# Tuning a minibinder against a DinB-like protein, one variant at a time

The starting design was a 63-residue helical minibinder, modelled lying against a largely helical face of a DinB-like domain-containing protein from Chloroflexota.

Target sequence: MPTAQKLIQSFQTTTWLINKQAEGLSHEQMLLQLPFRGNCFNWILGHIVTNRDKVLVLLGEEPQFSEDEVSRYVRGSDPVVGAETAVDSQRLLEAVQTSQSKIETALVKIDPAALAAIYSEEHNITVGERINGLHWHETYHTGQLEILRQLAGTNDRIVG

Starting binder: SRRVMLALMANKELNNKFEEFMESGPKKKEEVEKFIEEQRPFFKDDPELYEEFREFVKDFFLG

Computed backbone of the complex, before any changes:
């Protein structure tokens, strides 16, 4: 079962990586489409940070995004997010930082019993284990940002 | 692996299955192996990529 400190460090790592991948990219660059059916940088970033609302709620914090904004970034939505429907990329990056601060503040003072509480009896997972799984999810998508940055920054074709 | 990540990004159905698996909680080795085998059809034309996918998923959840 993950400790509060391990969870803080986990989210610090992905927060740092997300910022590194976003450095120097404009909103327009983050909307660039892949030559195949894939989600752009803005979509993946939005998917990560709107999913952090699930972590915030588990920690007793308020979500950062409206239902309408979240709906633009759910799994299965249209991979092409037009300029009129995309949340501004700078705002998404700011929300990453704000969520990190809220996660740290809540976890620093959390009662260990709250993390050990059962989240799902069916799957026999604790609240802490659920938060760790949500971090697995964003780790996966942080890897996608790395690939998308290479496309925006280097103009390289994707080859293995 | 870069090739595996690109395959996941290019195949929405495979990506959705991977995300659903991540969201279902902690994974036992047997569950990870079963999940990997269930995705074999996505790689019917590239058995080397399937083996790369297997190692990627094992490392991700069990490593």
């Amino acid at each position: 079962m993950p400790t509060a400190q391990k969870l803080i460090q986990s989210f610090q790592t992905t927060t740092w990586l997300i910022n590194k991948q976003a450095e120097g990219l404009s909103h327009e660059q983050m909307l660039l489409q892949l030559p195949f059916r894939g989600n752009c940088f803005n979509w993946i970033l939005g998917h990560i940070v709107t999913n952090r609302d699930k972590v915030l709620v588990l920690l007793g914090e308020e979500p950062q995004f409206s239902e309408d904004e979240v709906s633009r970034y759910v799994r299965g939505s249209d991979p092409v997010v037009g300029a009129e429907t995309a949340v501004d990329s700078q705002r998404l990056l700011e929300a990453v930082q704000t969520s990190q601060s809220k996660i740290e503040t809540a976890l620093v003072k959390i009662d260990p019993a709250a993390l050990a509480a059962i989240y799902s009896e069916e799957h026999n997972i604790t609240v802490g284990e659920r938060i760790n799984g949500l971090h697995w999810h964003e780790t996966y998508h942080t890897g996608q940002l790395e690939i998308l940055r290479q496309l925006a920054g280097t103009n390289d074709r994707i080859v293995g | 692996s870069r090739r595996v990540m690109l395959a996941l990004m290019a195949n929405k159905e495979l990506n959705n299955k991977f995300e659903e698996f991540m969201e279902s909680g902690p994974k036992k080795k047997e569950e990870v192996e079963k999940f990997i085998e269930e995705q074999r059809p996505f790689f019917k034309d590239d058995p080397e990529l399937y083996e790369e996918f297997r190692e990627f998923v094992k490392d991700f959840f069990l490593g």

The binder's first helix laid Met5, Leu6 and Met9 over a patch formed by target Phe36, Tyr140, Gln144, Ile147 and Leu148. Its second helix faced target Arg75 and a group of histidines, while Phe60 and Phe61 in its fourth helix rested on target Trp136. Every structure here, and every gain, loss or tie, is a computational estimate rather than a measurement.

## 1. p.Ala10Leu/p.Glu19Arg

Binder Ala10 touched target Phe36. Glu19 hydrogen-bonded to target His47, His137 and His141 and formed a salt bridge with Arg75. The variant was predicted to bind far worse, with no reliable pose. A bulky positive side chain beside Arg75 is the likely problem, though neither substitution was isolated.

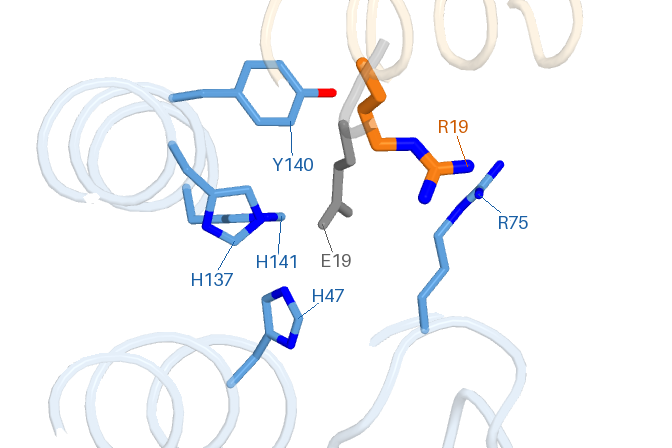
Binder p.Glu19Arg near target His47, Arg75, His137, Tyr140 and His141, with the old side chain gray, the new one orange and target residues blue. Only one of the repeated predictions is pictured each time, with dashes for its possible hydrogen bonds; the text goes by what most predictions agree on, which may be fewer bonds.

## 2. p.Arg3Tyr/p.Phe18Tyr

Binder Arg3 had no lasting target contact, and Phe18 leaned on target Tyr140. This pair was predicted to bind worse. Tyr3 still stayed clear and Tyr18 still met Tyr140, so the contacts did not explain the loss.

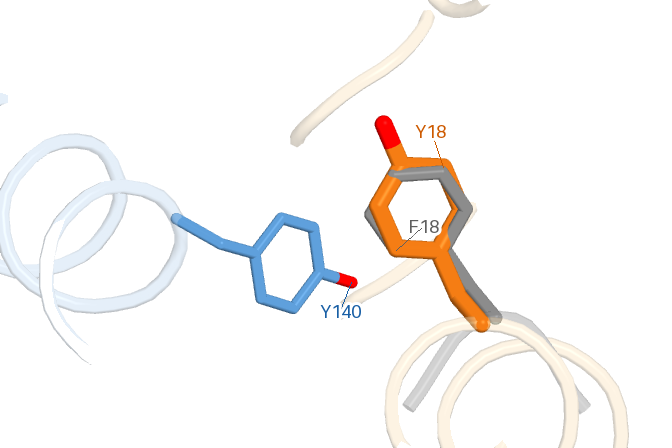
Binder p.Phe18Tyr beside target Tyr140.

## 3. p.Met22Phe/p.Glu23Asp

Binder Met22 lay against target His137 and Tyr140, and Glu23 paired with Arg75. The variant was predicted to bind worse and could not be placed confidently. A rigid ring may have fitted poorly where methionine could bend, or the shorter acid may have lost reach.

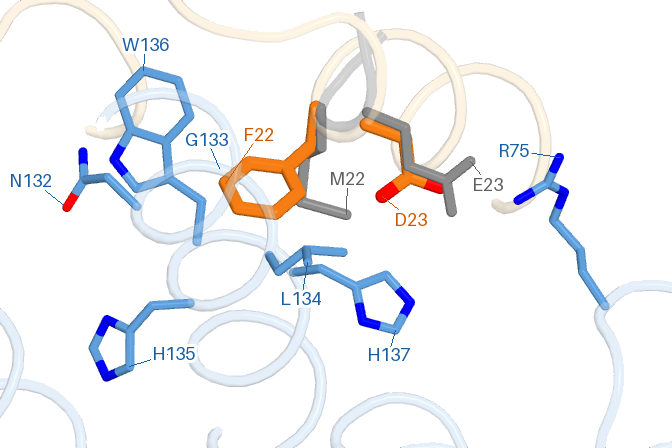
Binder p.Met22Phe/p.Glu23Asp, laid onto the earlier pose, near target Arg75, Trp136 and His137.

## 4. p.Ser24Asp

Binder Ser24 only grazed target His123. Predicted binding was about the same. Asp24 found no steady partner, so its charge probably just faced solvent.

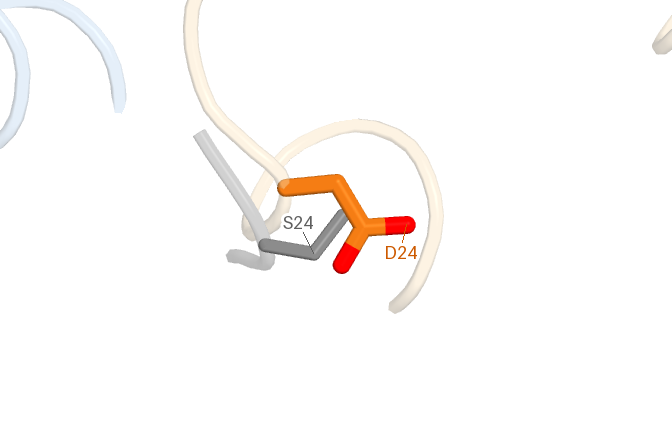
Binder p.Ser24Asp, with no target residue close enough to draw.

## 5. p.Glu19Asp

This substitution kept the charge but shortened binder Glu19, which reached target Arg75 and three histidines. It was predicted to bind worse, and no dependable pose emerged. With one methylene fewer, the carboxylate probably fell short of that network.

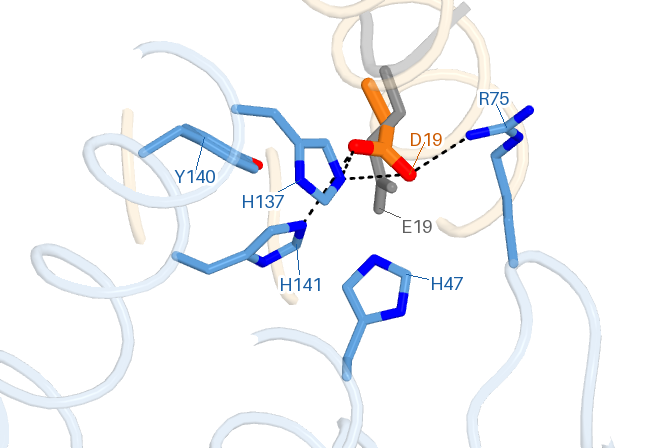
Binder p.Glu19Asp near target His47, Arg75, His137 and His141.

## 6. p.Glu20Asn

Binder Glu20 formed a salt bridge with target Arg75. The variant was predicted to bind better and became the current lead. Asn20 hydrogen-bonded to Arg75 instead, and binder Met22 gained contact with target Trp136, while binder Glu23 lost its bridge and Ala10 left target Phe36. With Glu19 already paired to the arginine, a neutral partner may have sufficed and let the helix settle differently.

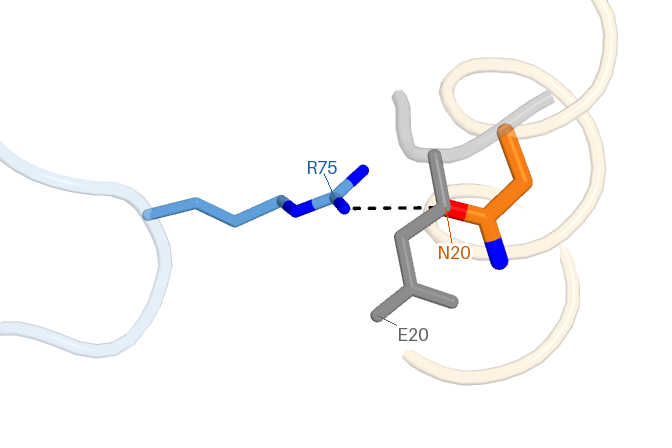
Binder p.Glu20Asn beside target Arg75.

## 7. p.Leu8Ile/p.Asn15Ala

Binder Leu8 and Asn15 both touched target Tyr140, the asparagine also through a hydrogen bond. Together the substitutions were predicted to bind worse than the current lead. Ile8 kept its contact, but Ala15 only brushed the ring, and binder Met22 and Lys27 slipped off target Trp136. The missing hydrogen bond is a plausible, unisolated cause.

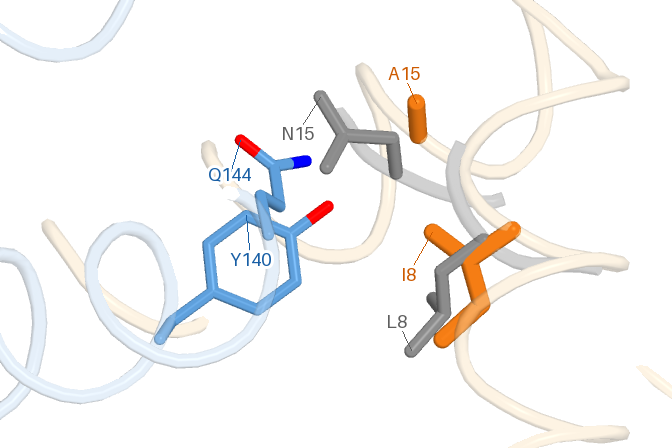
Binder p.Leu8Ile/p.Asn15Ala near target Tyr140 and Gln144.

## 8. p.Phe61Tyr

Binder Phe61 rested on target Trp136. With a hydroxyl added, the design was predicted to bind worse. Tyr61 made no stable contact, and binder Met22 and Lys27 also lost Trp136, suggesting that the phenylalanine helped hold this corner together.

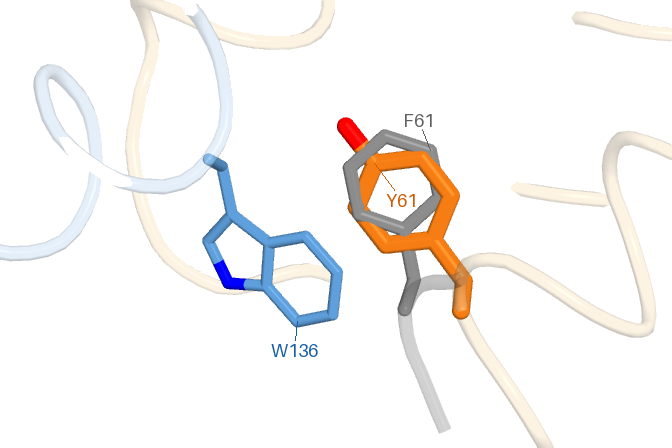
Binder p.Phe61Tyr with target Trp136.

## 9. p.Asn15Leu

Binder Asn15 lay against target Tyr140 and hydrogen-bonded to it. This variant was predicted to bind far worse, without a trustworthy pose. Leucine is similar in size but, like alanine, has no polar group, which suggests that the amide mattered.

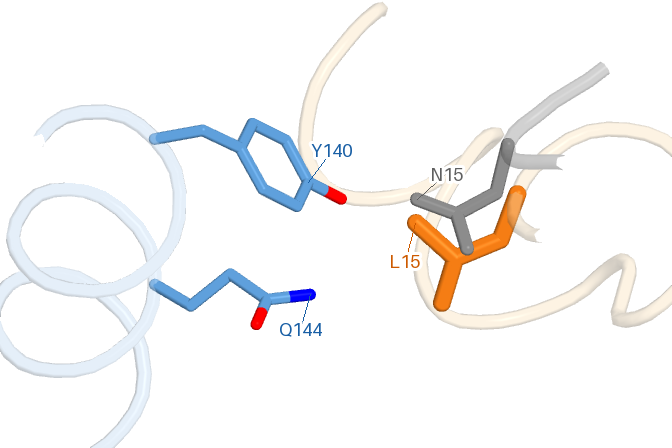
Binder p.Asn15Leu near target Tyr140 and Gln144.

## 10. p.Phe61Leu

Here leucine replaced the binder ring that sat on target Trp136. The design was predicted to bind worse. As with tyrosine, binder positions 61, 22 and 27 all lost that tryptophan. The spot seemed to want a ring that was both flat and nonpolar.

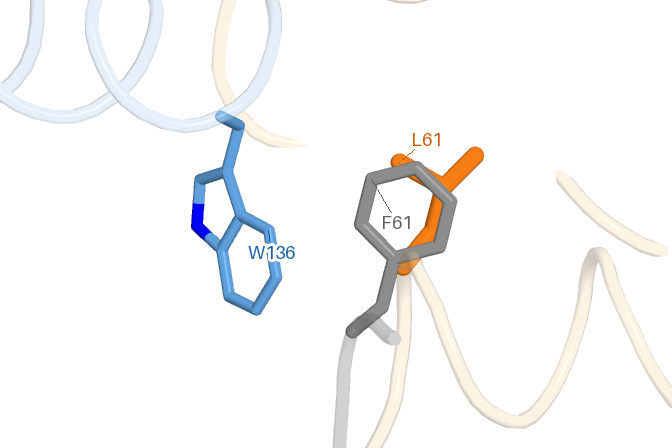
Binder p.Phe61Leu with target Trp136.

## 11. p.Met9Val/p.Phe18Ile

Binder Met9 spanned target Phe36, Gln144, Ile147 and Leu148, while Phe18 touched Tyr140. The pair was predicted to bind about as well as the current lead. Val9 met target Leu34, Gln144 and Leu148 and made a backbone-to-backbone hydrogen bond with Asn39, and Ile18 stayed on Tyr140. Binder Asn15 gained a hydrogen bond to target Gln144, while Met5 lost some packing. Gains and losses apparently cancelled.

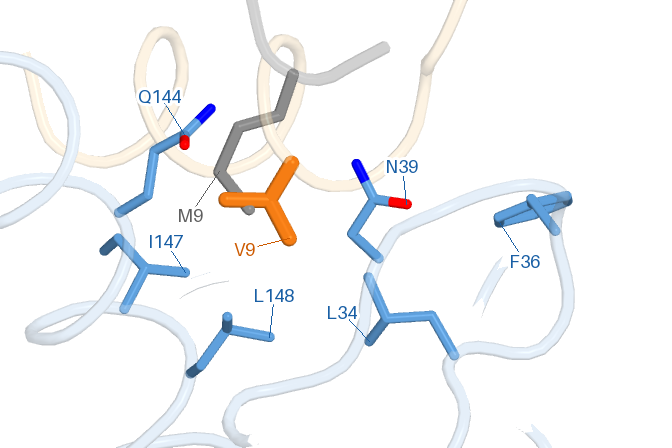
Binder p.Met9Val near target Leu34, Phe36, Asn39, Gln144, Ile147 and Leu148.

## 12. p.Asn16Asp

Binder Asn16 made only glancing contact with target Arg75. Predicted binding was essentially unchanged, although Asp16 formed a salt bridge with the arginine. An extra ion pair may barely have repaid the cost of shedding water.

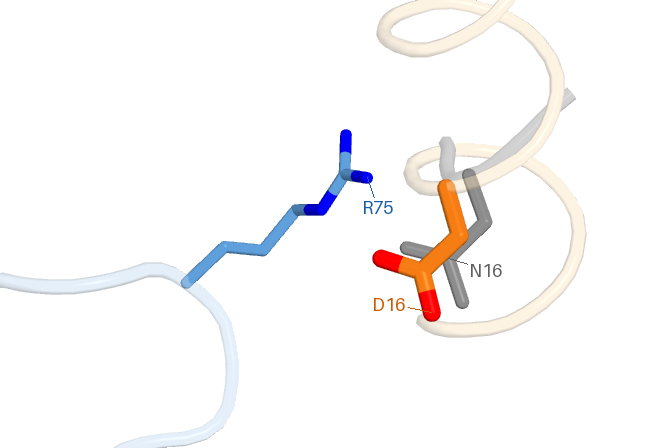
Binder p.Asn16Asp beside target Arg75.

## 13. p.Met22Tyr

In the current lead, binder Met22 nestled among target Trp136, His137 and Tyr140. The tyrosine variant was predicted to bind far worse, and its placement was uncertain. This echoed the variant containing Phe22 and suggested that the space was too tight for a rigid ring.

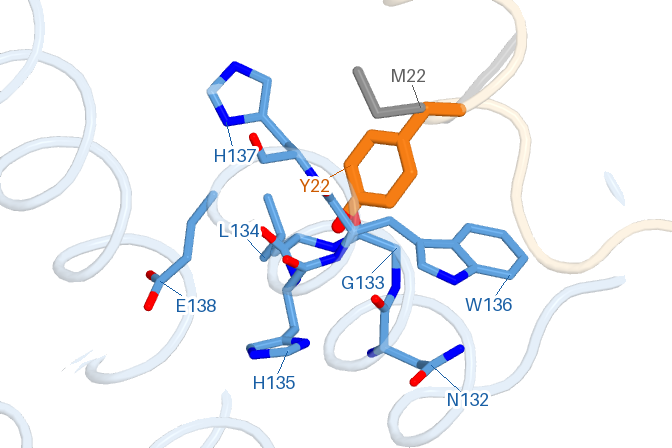
Binder p.Met22Tyr, laid onto the earlier pose, near target Trp136 and His137.

## 14. p.Glu19Asp

This substitution returned, now alongside Asn20. In that lead, binder Glu19 bridged to target Arg75, hydrogen-bonded to His137 and touched Tyr140. The variant was predicted to bind far worse, again with no credible pose. Reach seemed essential in both backgrounds.

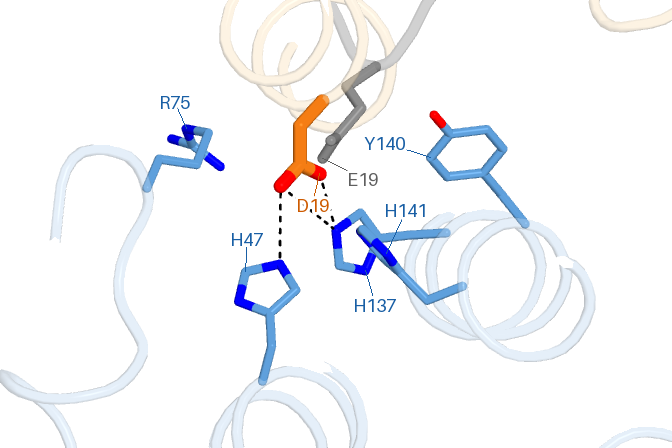
Binder p.Glu19Asp near target Arg75, His137, Tyr140 and His141.

## 15. p.Gly25Val

Binder Gly25, in the loop after the second helix, just skimmed target Ile125 and Trp136. With valine, the design was predicted to bind better, and it took over as the current lead. Val25 packed against target Ile125 and Glu129, and binder Pro26 moved onto Trp136. Binder Lys27 traded that tryptophan for a salt bridge with target Glu129 and a hydrogen bond to the Asn124 backbone. Valine probably filled a gap and steadied the loop.

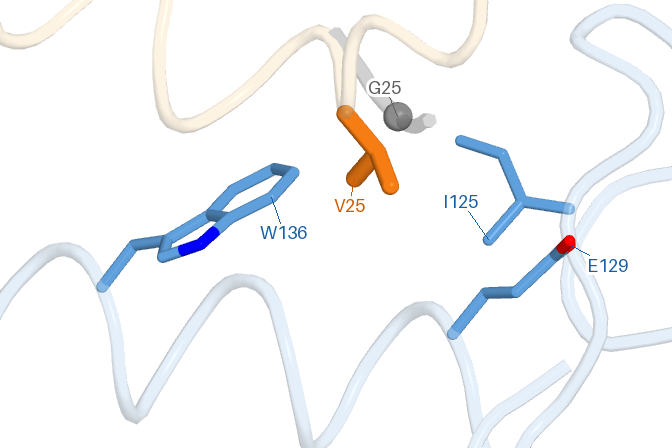
Binder p.Gly25Val near target Ile125, Glu129 and Trp136.

## 16. p.Met9Gln/p.Met22Asn

Binder Met9 covered target Phe36, Gln144, Ile147 and Leu148, and Met22 touched Trp136, His137 and Tyr140. The double substitution was predicted to bind far worse and gave no convincing pose. Amides likely suited these largely nonpolar sites poorly, though either could have been responsible.

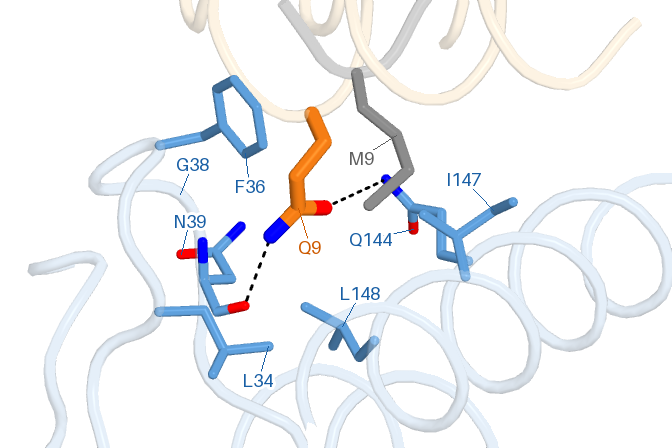
Binder p.Met9Gln near target Phe36, Gln144, Ile147 and Leu148.

## 17. p.Ala10Lys/p.Ser24Leu

Binder Ala10 no longer had a steady contact, and Ser24 grazed target Ile125. The variant was predicted to bind better and became the current lead. Lys10 lay against target Phe36, while Leu24 only brushed His123 and Ile125. Binder Leu6 also gained Phe36, and Val25 gained Trp136. Fuller coverage of these aromatic rings may explain the gain, but neither substitution can be credited alone.

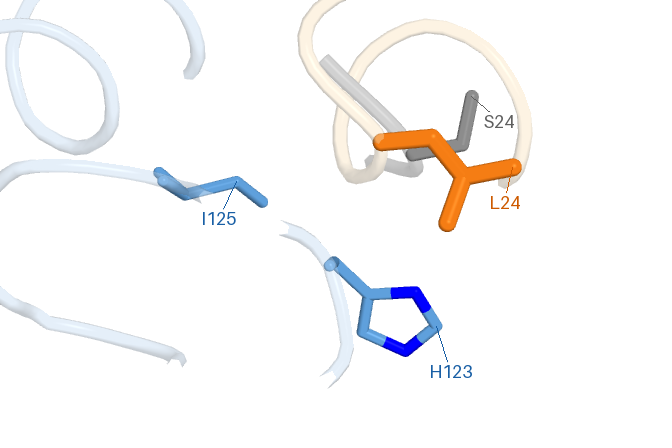
Binder p.Ser24Leu near target His123 and Ile125.

## What this target wants from a binder

The best design carried p.Ala10Lys/p.Glu20Asn/p.Ser24Leu/p.Gly25Val and was predicted to bind far better than the start, with a confidently modelled interface.

Final binder: SRRVMLALMKNKELNNKFENFMELVPKKKEEVEKFIEEQRPFFKDDPELYEEFREFVKDFFLG

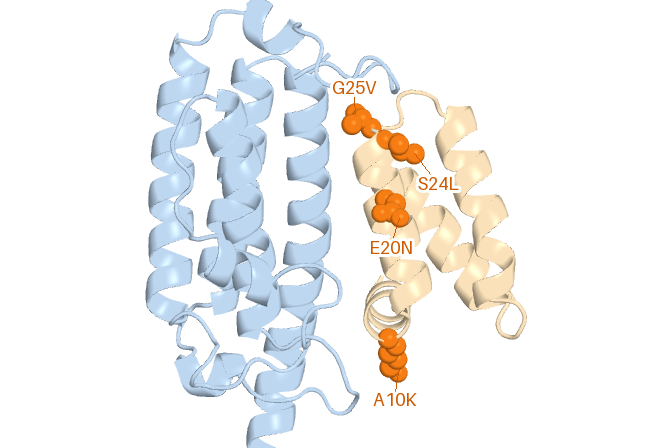
The final complex, with the target pale blue, the binder pale orange and side chains that differ from the start as orange spheres.

The predictions favored two polar anchors on the binder: a full-length glutamate at 19 for target Arg75, His137 and His141, and asparagine at 15 for target Tyr140. Around target Trp136, they favored flexible methionine at binder position 22, phenylalanine at 61 and valine at 25. Binder Met5, Leu6, Leu8 and Phe60 supplied further packing, though none was tested alone.

Binder positions 9 and 18 tolerated smaller hydrophobic residues as a pair, and Lys10 with Leu24 helped as a pair. Additional acid near target Arg75 brought no predicted benefit, and neutral asparagine was preferred at binder position 20.

The predictions argued against shortening binder Glu19, removing the amide at 15, putting a ring at 22, or exchanging Phe61 for tyrosine or leucine. Reversing the charge at 19 and making both 9 and 22 polar also looked unfavorable, although that evidence came only from combined substitutions.